Student: The target is a colicin immunity domain-containing protein from Clostridium: MISEKLINLTKYYVLHERTKEEMIEFCNQYDVIFSNFAEEIFTEVNDVVYEILDEIFRIVDSYEPNEDIRNSEPYCIDEVSLKNNVKNELKDSDVNGLKRL

The starting antibody Fv, numbered sequentially along each chain, is: VH: EVQLQQSGPELVKPGASVKMSCKASGYALPLYAIHWNKQSHGKSLEWIGYIAPALDIIGYNHKFKGKATLTVDKSSSTAYMDVRTLTSEDSAVYYCGRIGAREGSYWGQGTTLTVSS VL: DVLMTQTPLSLPVSLGDQASISCRSSQTLRPGNPRNKLEWYLQKPGQSPKLLIYKGKYKASGVPDRFSGSGSGTDFTLKISRVEAEDLGVYYCFQYYQNPYTFGGGTKLEIK

Co-folded model of the target and the binder:
């Protein structure tokens, strides 16, 4: 399932030490996969899991490694917030939802 | 230094297939998606698709589904694109690249394909 | 498919002029997300495209300050405050919001 691959991609990047370039690439791949397969993902998972993946999609959009841009864009987040916010989304809901699928 | 080195120009007959390569160096290929683009002479670019090697995820532009096939050999750090059932409309420069990056462009130099009788 | 319409198709300038290039998408490139999935590229003759602007308005690394991007949703603008000879070539906008990802038709910046 594409949804499982997307979650595995997310863990592969977020649960390990990564460079800024690698975290930029995570965000780009998440964007690409979610936007390419959103309808398929919607049919593969329940509403709870879909909302988690959609929230991660919003989180990765807000990641900006350039400090000057972050200082001028109040919704942009740094690498620490990116990892923490994504980990929190993965932790509480997706394990139970994915096991049912 | 990040580099994407593409295979040389191809001159092929209609109805044949061609397989072109894109060798990555200066980074860990499995961590990065490779996108492929087509540019016919004097025209804009068309996005063909992408391959994300770490998880074997491939997305295609519907216009190229069944026409182009994307693969990766992780051991040689090389991405491939196979284009089948060639016609003169497939004559173009084909680029591999990393898209959506903020650190500047990482595009190959292009592979020129000429399909001629 | 998202149609990307660039205007003008050709933009003749003198060195030192300001230049402004427009790109319009047939759908919003920012539904539900704060930033636009829109890039600007420059392609010089015989070269591969080079990224100039990401997410509609941010300069890529190493891009001179004379380049700026603006706009949101469906309407985007690339501006060059003082055109230099190295800026000549074809400019493309590119959306990666929705498959298939699509380029605009291009704008050729050339000396008058």
């Amino acid at each position: 399932m594409i949804s499982e691959k997307l979650i595995n991609l997310t863990k592969y990047y977020v649960l390990h030490e990564r460079t800024k370039e690698e975290m930029i690439e995570f965000c780009n791949q998440y964007d690409v996969i979610f936007s390419n397969f959103a309808e398929e993902i919607f049919t593969e998972v329940n509403d709870v899991v879909y909302e988690i993946l959609d929230e991660i999609f919003r989180i990765v959009d807000s990641y900006e490694p350039n400090e000057d841009i972050r200082n001028s864009e109040p919704y942009c987040i740094d690498e620490v917030s990116l990892k923490n916010n994504v980990k929190n989304e993965l932790k509480d809901s997706d394990v139970n939802g994915l096991k049912r699928l | 230094e990040v580099q994407l080195q593409q295979s040389g120009p191809e001159l092929v007959k209609p109805g044949a297939s061609v397989k072109m390569s894109c060798k990555a160096s200066g980074y860990a290929l499995p961590l990065y998606a490779i996108h492929w683009n087509k540019q016919s002479h004097g025209k804009s670019l068309e996005w063909i698709g992408y391959i994300a090697p770490a998880l074997d995820i491939i997305g295609y532009n519907h216009k190229f589904k069944g026409k182009a096939t994307l693969t990766v050999d992780k051991s040689s750090s090389t991405a491939y694109m196979d284009v089948r059932t060639l016609t003169s409309e497939d004559s173009a420069v084909y680029y591999c690249g990393r898209i959506g990056a903020r650190e500047g462009s990482y595009w190959g130099q292009g592979t020129t394909l000429t399909v001629s009788s | 498919d998202v149609l990307m319409t660039q205007t003008p198709l050709s933009l003749p300038v003198s060195l030192g002029d300001q230049a402004s290039i427009s790109c319009r998408s047939s759908q919003t490139l920012r539904p539900g997300n704060p930033r636009n999935k829109l890039e600007w590229y420059l392609q010089k003759p015989g070269q591969s495209p080079k990224l100039l602007i990401y997410k509609g308005k941010y300069k890529a690394s190493g891009v001179p300050d004379r380049f700026s991007g603006s706009g949101s949703g469906t309407d985007f603008t690339l501006k060059i405050s003082r055109v230099e000879a190295e800026d000549l070539g074809v400019y493309y906008c590119f959306q990666y919001y929705q498959n298939p990802y699509t380029f605009g038709g291009g704008t050729k910046l050339e000396i008058k």

Tutor: All structures and binding effects here are predicted by computation, not measured.

Student: What does heavy A54W do in the first trial?

Tutor: Predicted binding is improved, making this the current lead. The alanine, in CDR-H2, has no steady contact, whereas tryptophan rests against target L9 and Y12. Covering that hydrophobic patch probably outweighs the contacts heavy L31 loses with target Y12 and Y13.

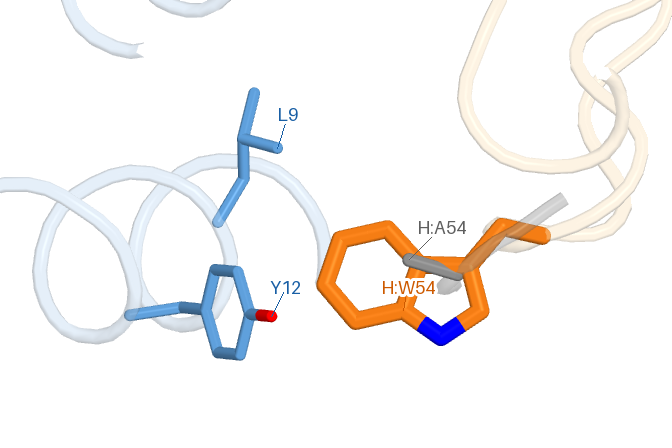
Heavy A54W beside target L9 and Y12, with the old side chain gray, the new one orange and target residues blue. These views use one predicted model apiece and draw its polar contacts as dashes; some don't hold up in repeat predictions, and the text doesn't count them.

Student: What about light P31R, in CDR-L1?

Tutor: Predicted binding is essentially unchanged, so the current lead stays. Unlike proline, arginine lies steadily against target F57, but light K37 loses its contact there, suggesting an even trade.

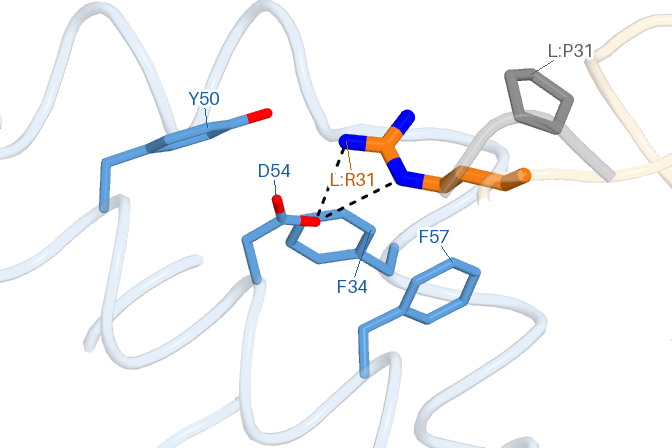
Light P31R with target F34, Y50, D54 and F57.

Student: And heavy Y50R + light K57Y?

Tutor: That is a large predicted loss. In the current lead, heavy Y50 sits against target V32, N36 and F37, and light K57 forms a salt bridge with target E73. The variant cannot be placed reliably, so its contacts are unknown. Putting charge on a mostly hydrophobic patch and removing a charge pair could both hurt.

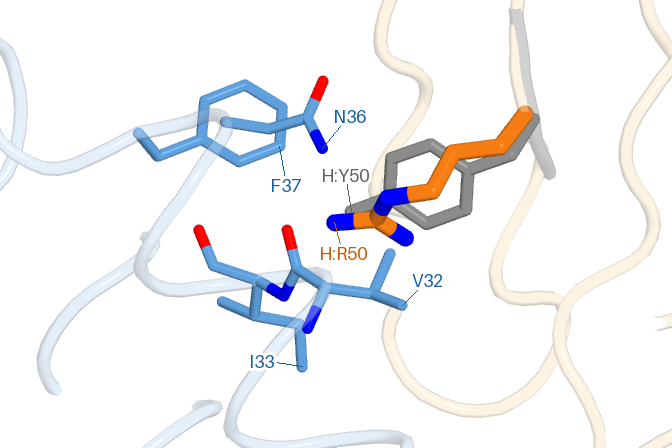
Heavy Y50R laid onto the earlier design's pose, with target V32, I33, N36 and F37.

Student: How does light Y101W fare in CDR-L3?

Tutor: It is inferior by the score. Tyrosine hydrogen-bonds to target S35 and N36, while tryptophan only leans on target V32, which heavy H35 stops contacting. The hydroxyl seems more useful than a bigger ring.

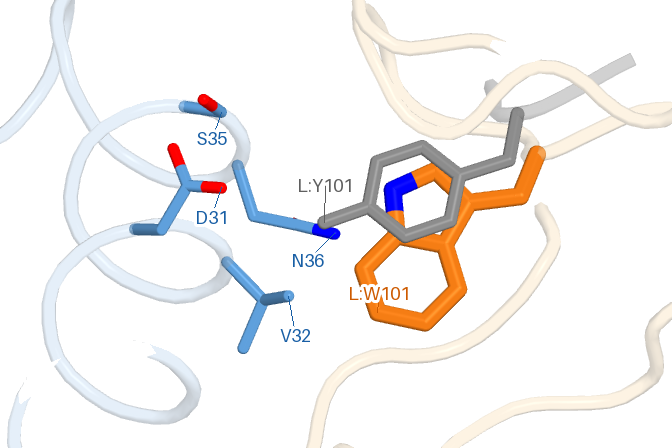
Light Y101W with target D31, V32, S35 and N36.

Student: What happens with light P31R + light Q98K?

Tutor: The pair is about level by the score and is not kept. Light R31 reaches target F57 and adds a salt bridge to target D54, while light position 98 only grazes target S35 with either side chain. An extra salt bridge need not bring a predicted gain.

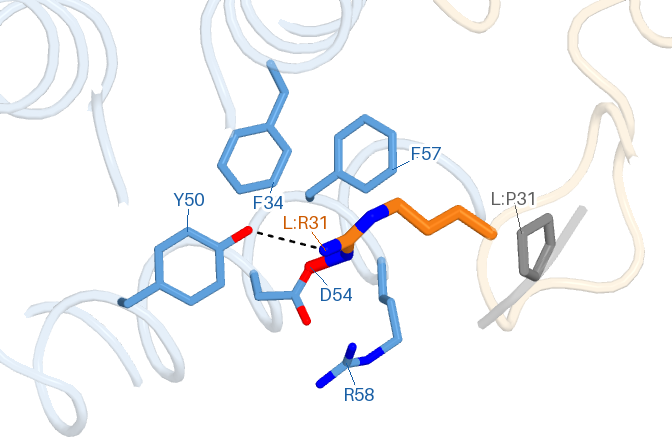
Light P31R with target D54, F57 and R58.

Student: And heavy I58L + light Y58F + light N99R + light Y101R?

Tutor: Predicted binding is greatly reduced, and no dependable pose emerges. Beforehand, heavy I58 skims target F37, light Y58 lies against target I69 and E73, and light N99 and Y101 both hydrogen-bond to target N36. Two long, positive side chains may disrupt that polar site, but no mutation can be singled out.

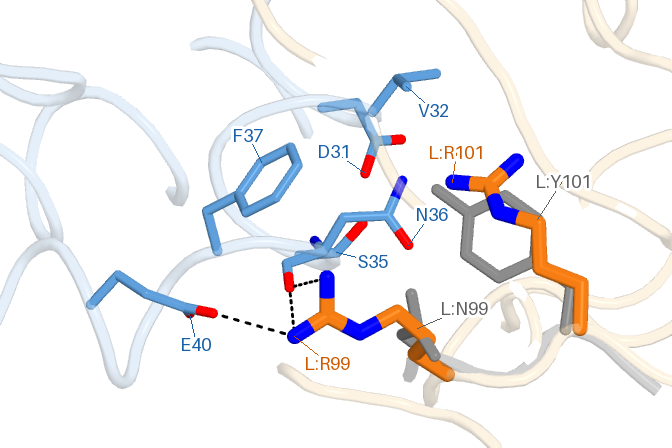
Light Y101R + light N99R with target V32, S35, N36 and F37.

Student: What comes of heavy L31S + heavy R102Y + light P31R + light G32Y?

Tutor: A predicted gain, and all four enter the current lead. In CDR-H3, heavy R102 hardly reaches target I24 and P65, whereas tyrosine nestles among target I24, C27, Y63 and P65 and hydrogen-bonds to the Y63 backbone. Light Y32 replaces a glycine's marginal contact with packing against target F57 and R58 and a hydrogen bond to target D54.

Heavy S31 keeps a backbone bond to target Q29 and adds a hydrogen bond to target Y13, and light R31 meets target F57. The tyrosines are plausible contributors, since light P31R alone is neutral, but neither is tested separately.

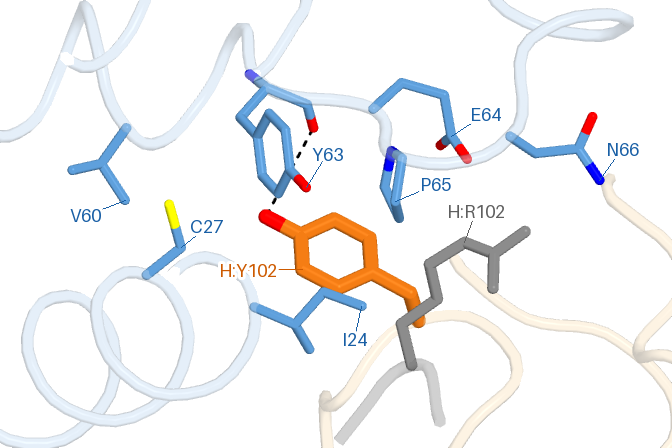
Heavy R102Y with target I24, C27, Y63 and P65.

Student: What does light Y101R do alone?

Tutor: It is computed to be unfavorable. Like tryptophan, arginine contacts target V32 and gives up the hydrogen bond to target N36. Both can donate hydrogen bonds, so the placement of tyrosine's hydroxyl probably matters.

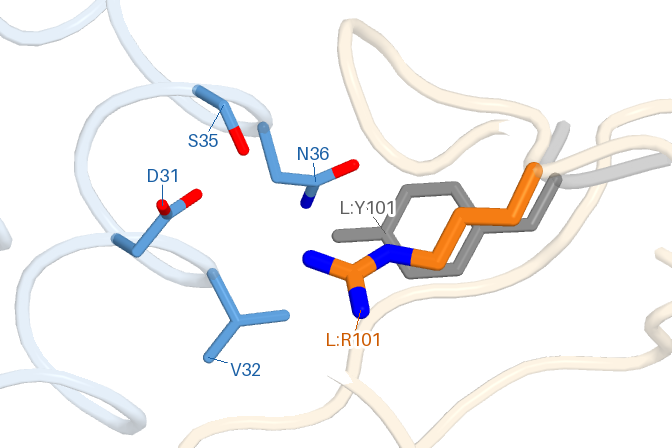
Light Y101R with target D31, V32, S35 and N36.

Student: And heavy Y102W?

Tutor: Predicted binding is reduced. Tryptophan keeps tyrosine's packing partners and its bond to the target Y63 backbone. Light Y54 loses packing against target E64, but the contacts offer no clear explanation.

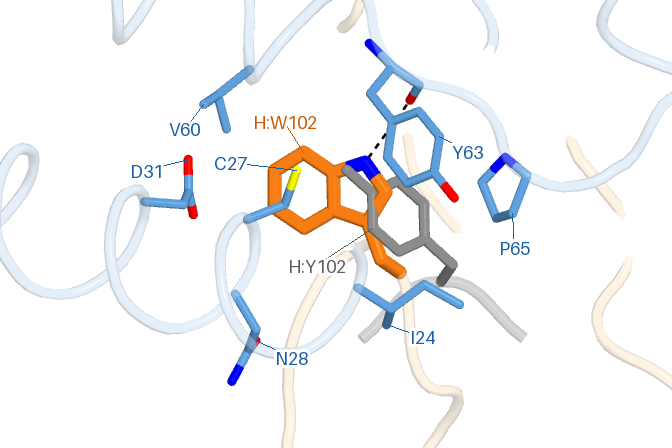
Heavy Y102W with target I24, C27, Y63 and P65.

Student: How about heavy L55D + heavy D56Y + heavy E103K + light N33R?

Tutor: That trial is far inferior by the score. Heavy D55 loses leucine's hydrophobic contact with target L9, and heavy Y56 loses a backbone hydrogen bond to target K5. Heavy position 103 goes from brushing target N66 to no steady contact. Light R33 still meets target S62 and Y75 but drops asparagine's hydrogen bonds to target D61. These losses may add up.

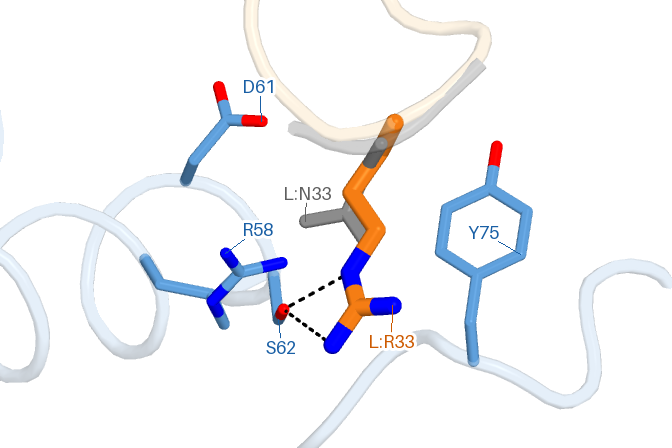
Light N33R with target R58, D61, S62 and Y75.

Student: What is the effect of light Y58K, in CDR-L2?

Tutor: It brings a large predicted loss. Tyrosine lies against target I69 and E73 and hydrogen-bonds to the latter. Lysine still touches I69 and forms a salt bridge with E73. That glutamate already pairs with light K57, so another charge may be a poor substitute for the ring's broad surface.

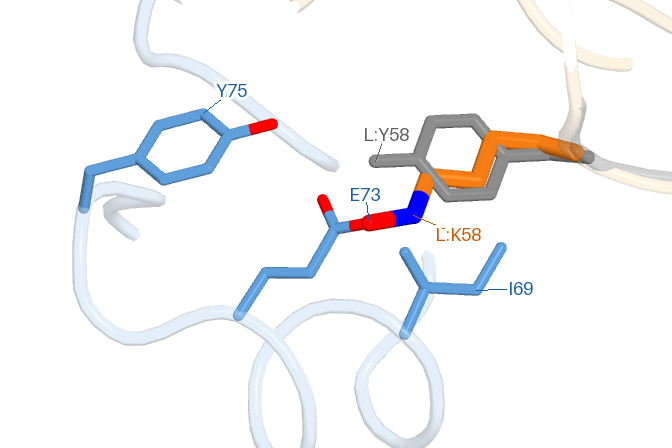
Light Y58K with target I69, E73 and Y75.

Student: And heavy Y32S, in CDR-H1?

Tutor: It is superior by the score and joins the current lead. Tyrosine presses against target E25, while serine only skims target E25 and Q29, so local contacts do not explain the result. Elsewhere, heavy Y50 regains target F37 and light Y32 engages target D61. Perhaps the smaller residue lets the antibody settle better.

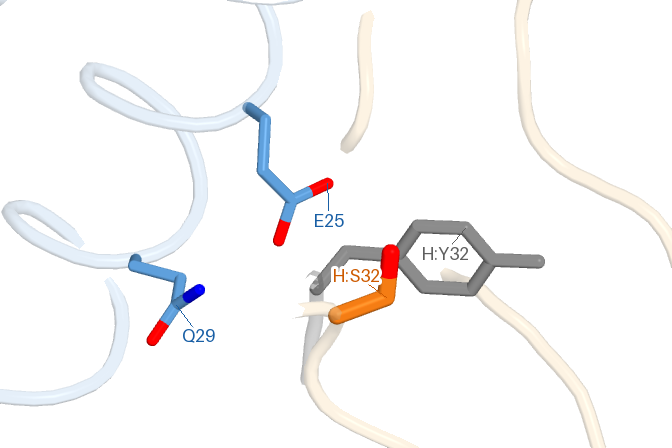
Heavy Y32S with target E25 and Q29.

Student: What about heavy Y102I + light K37R?

Tutor: The pair is computed to be unfavorable. Isoleucine gains a backbone hydrogen bond to target N28 but loses tyrosine's contact with target C27 and its bond to the target Y63 backbone. Light R37 retains the salt bridges to target D31 and D61, so the heavy mutation is the likelier cause, though it is not isolated.

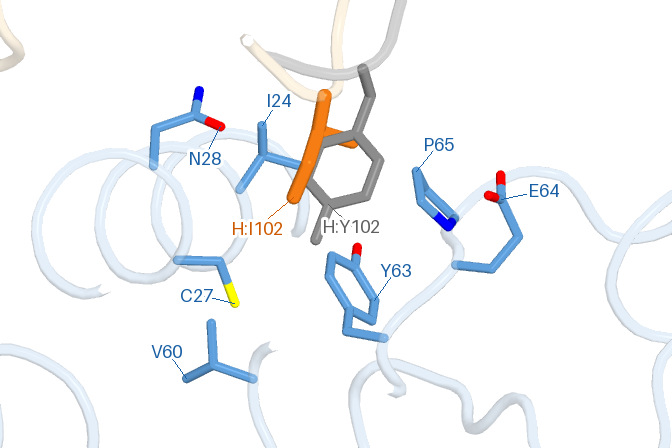
Heavy Y102I with target I24, C27, N28, Y63 and P65.

Student: And heavy G59S + heavy I99F + light R31P + light Y58F?

Tutor: Together they give a predicted loss. Heavy S59 engages target N36 and F37 more than glycine does, heavy F99 keeps a backbone bond to target N28, and light P31 still meets target F57. However, light F58 lacks the hydroxyl that bonds to target E73, and light K37 loses its salt bridge to target D61. Those polar losses may outweigh the additions.

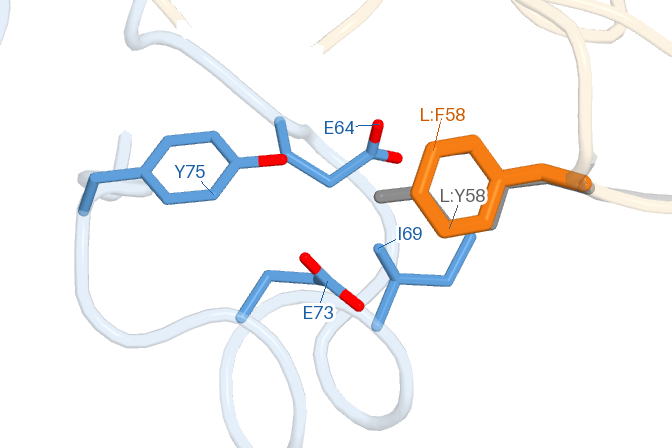
Light Y58F with target E64, I69, E73 and Y75.

Student: How does heavy Y50F + heavy A52I fare?

Tutor: Predicted binding is improved, and both are kept. Phenylalanine preserves the contacts with target V32, N36 and F37, suggesting that this hydroxyl is dispensable. Where alanine scarcely reaches target Q29, isoleucine fits against both Q29 and I33. Heavy W54 also gains a hydrogen bond to target Q29, and light K55 a salt bridge to target D61. Fuller hydrophobic packing is a plausible reason, with the credit belonging to the pair.

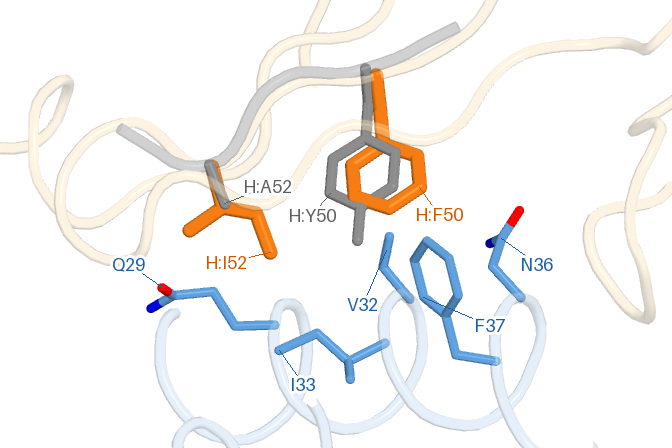
Heavy Y50F + heavy A52I with target Q29, V32, I33, N36 and F37.

Student: Which design is best overall?

Tutor: That one, which is far superior to the start by the score and has a confidently predicted interface. It carries heavy L31S + Y32S + Y50F + A52I + A54W + R102Y and light P31R + G32Y: VH: EVQLQQSGPELVKPGASVKMSCKASGYALPSSAIHWNKQSHGKSLEWIGFIIPWLDIIGYNHKFKGKATLTVDKSSSTAYMDVRTLTSEDSAVYYCGRIGAYEGSYWGQGTTLTVSS VL: DVLMTQTPLSLPVSLGDQASISCRSSQTLRRYNPRNKLEWYLQKPGQSPKLLIYKGKYKASGVPDRFSGSGSGTDFTLKISRVEAEDLGVYYCFQYYQNPYTFGGGTKLEIK

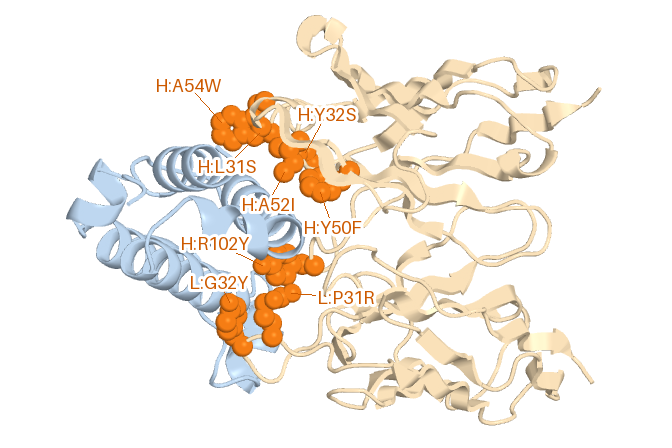
The final complex, with the target pale blue, the binder pale orange and side chains that differ from the start as orange spheres.

Student: What does this target want from a binder?

Tutor: The predictions favor a hydrophobic CDR-H2, with heavy F50, I52, W54, L55 and I57 covering target L9, Y12, V32, I33 and F37. They also favor a small serine at heavy 32, tyrosine at heavy 102 against target I24, C27, Y63 and P65, and probably tyrosine at light 32 against target F57 and R58.

Positive side chains meet the acidic residues in the model: heavy R98 pairs with target E21 and E25, and light R35, K37, K55 and K57 serve target D31, D61, E64 and E73. Light 58 and 101 do best as tyrosines, hydrogen-bonding to target E73 and to target S35 and N36, respectively.

The predictions argue against trading those two tyrosines for positive residues, and against tryptophan at light 101 or heavy 102. Charge at heavy 50 or 55 also looks unfavorable, though that evidence comes only from combined mutations.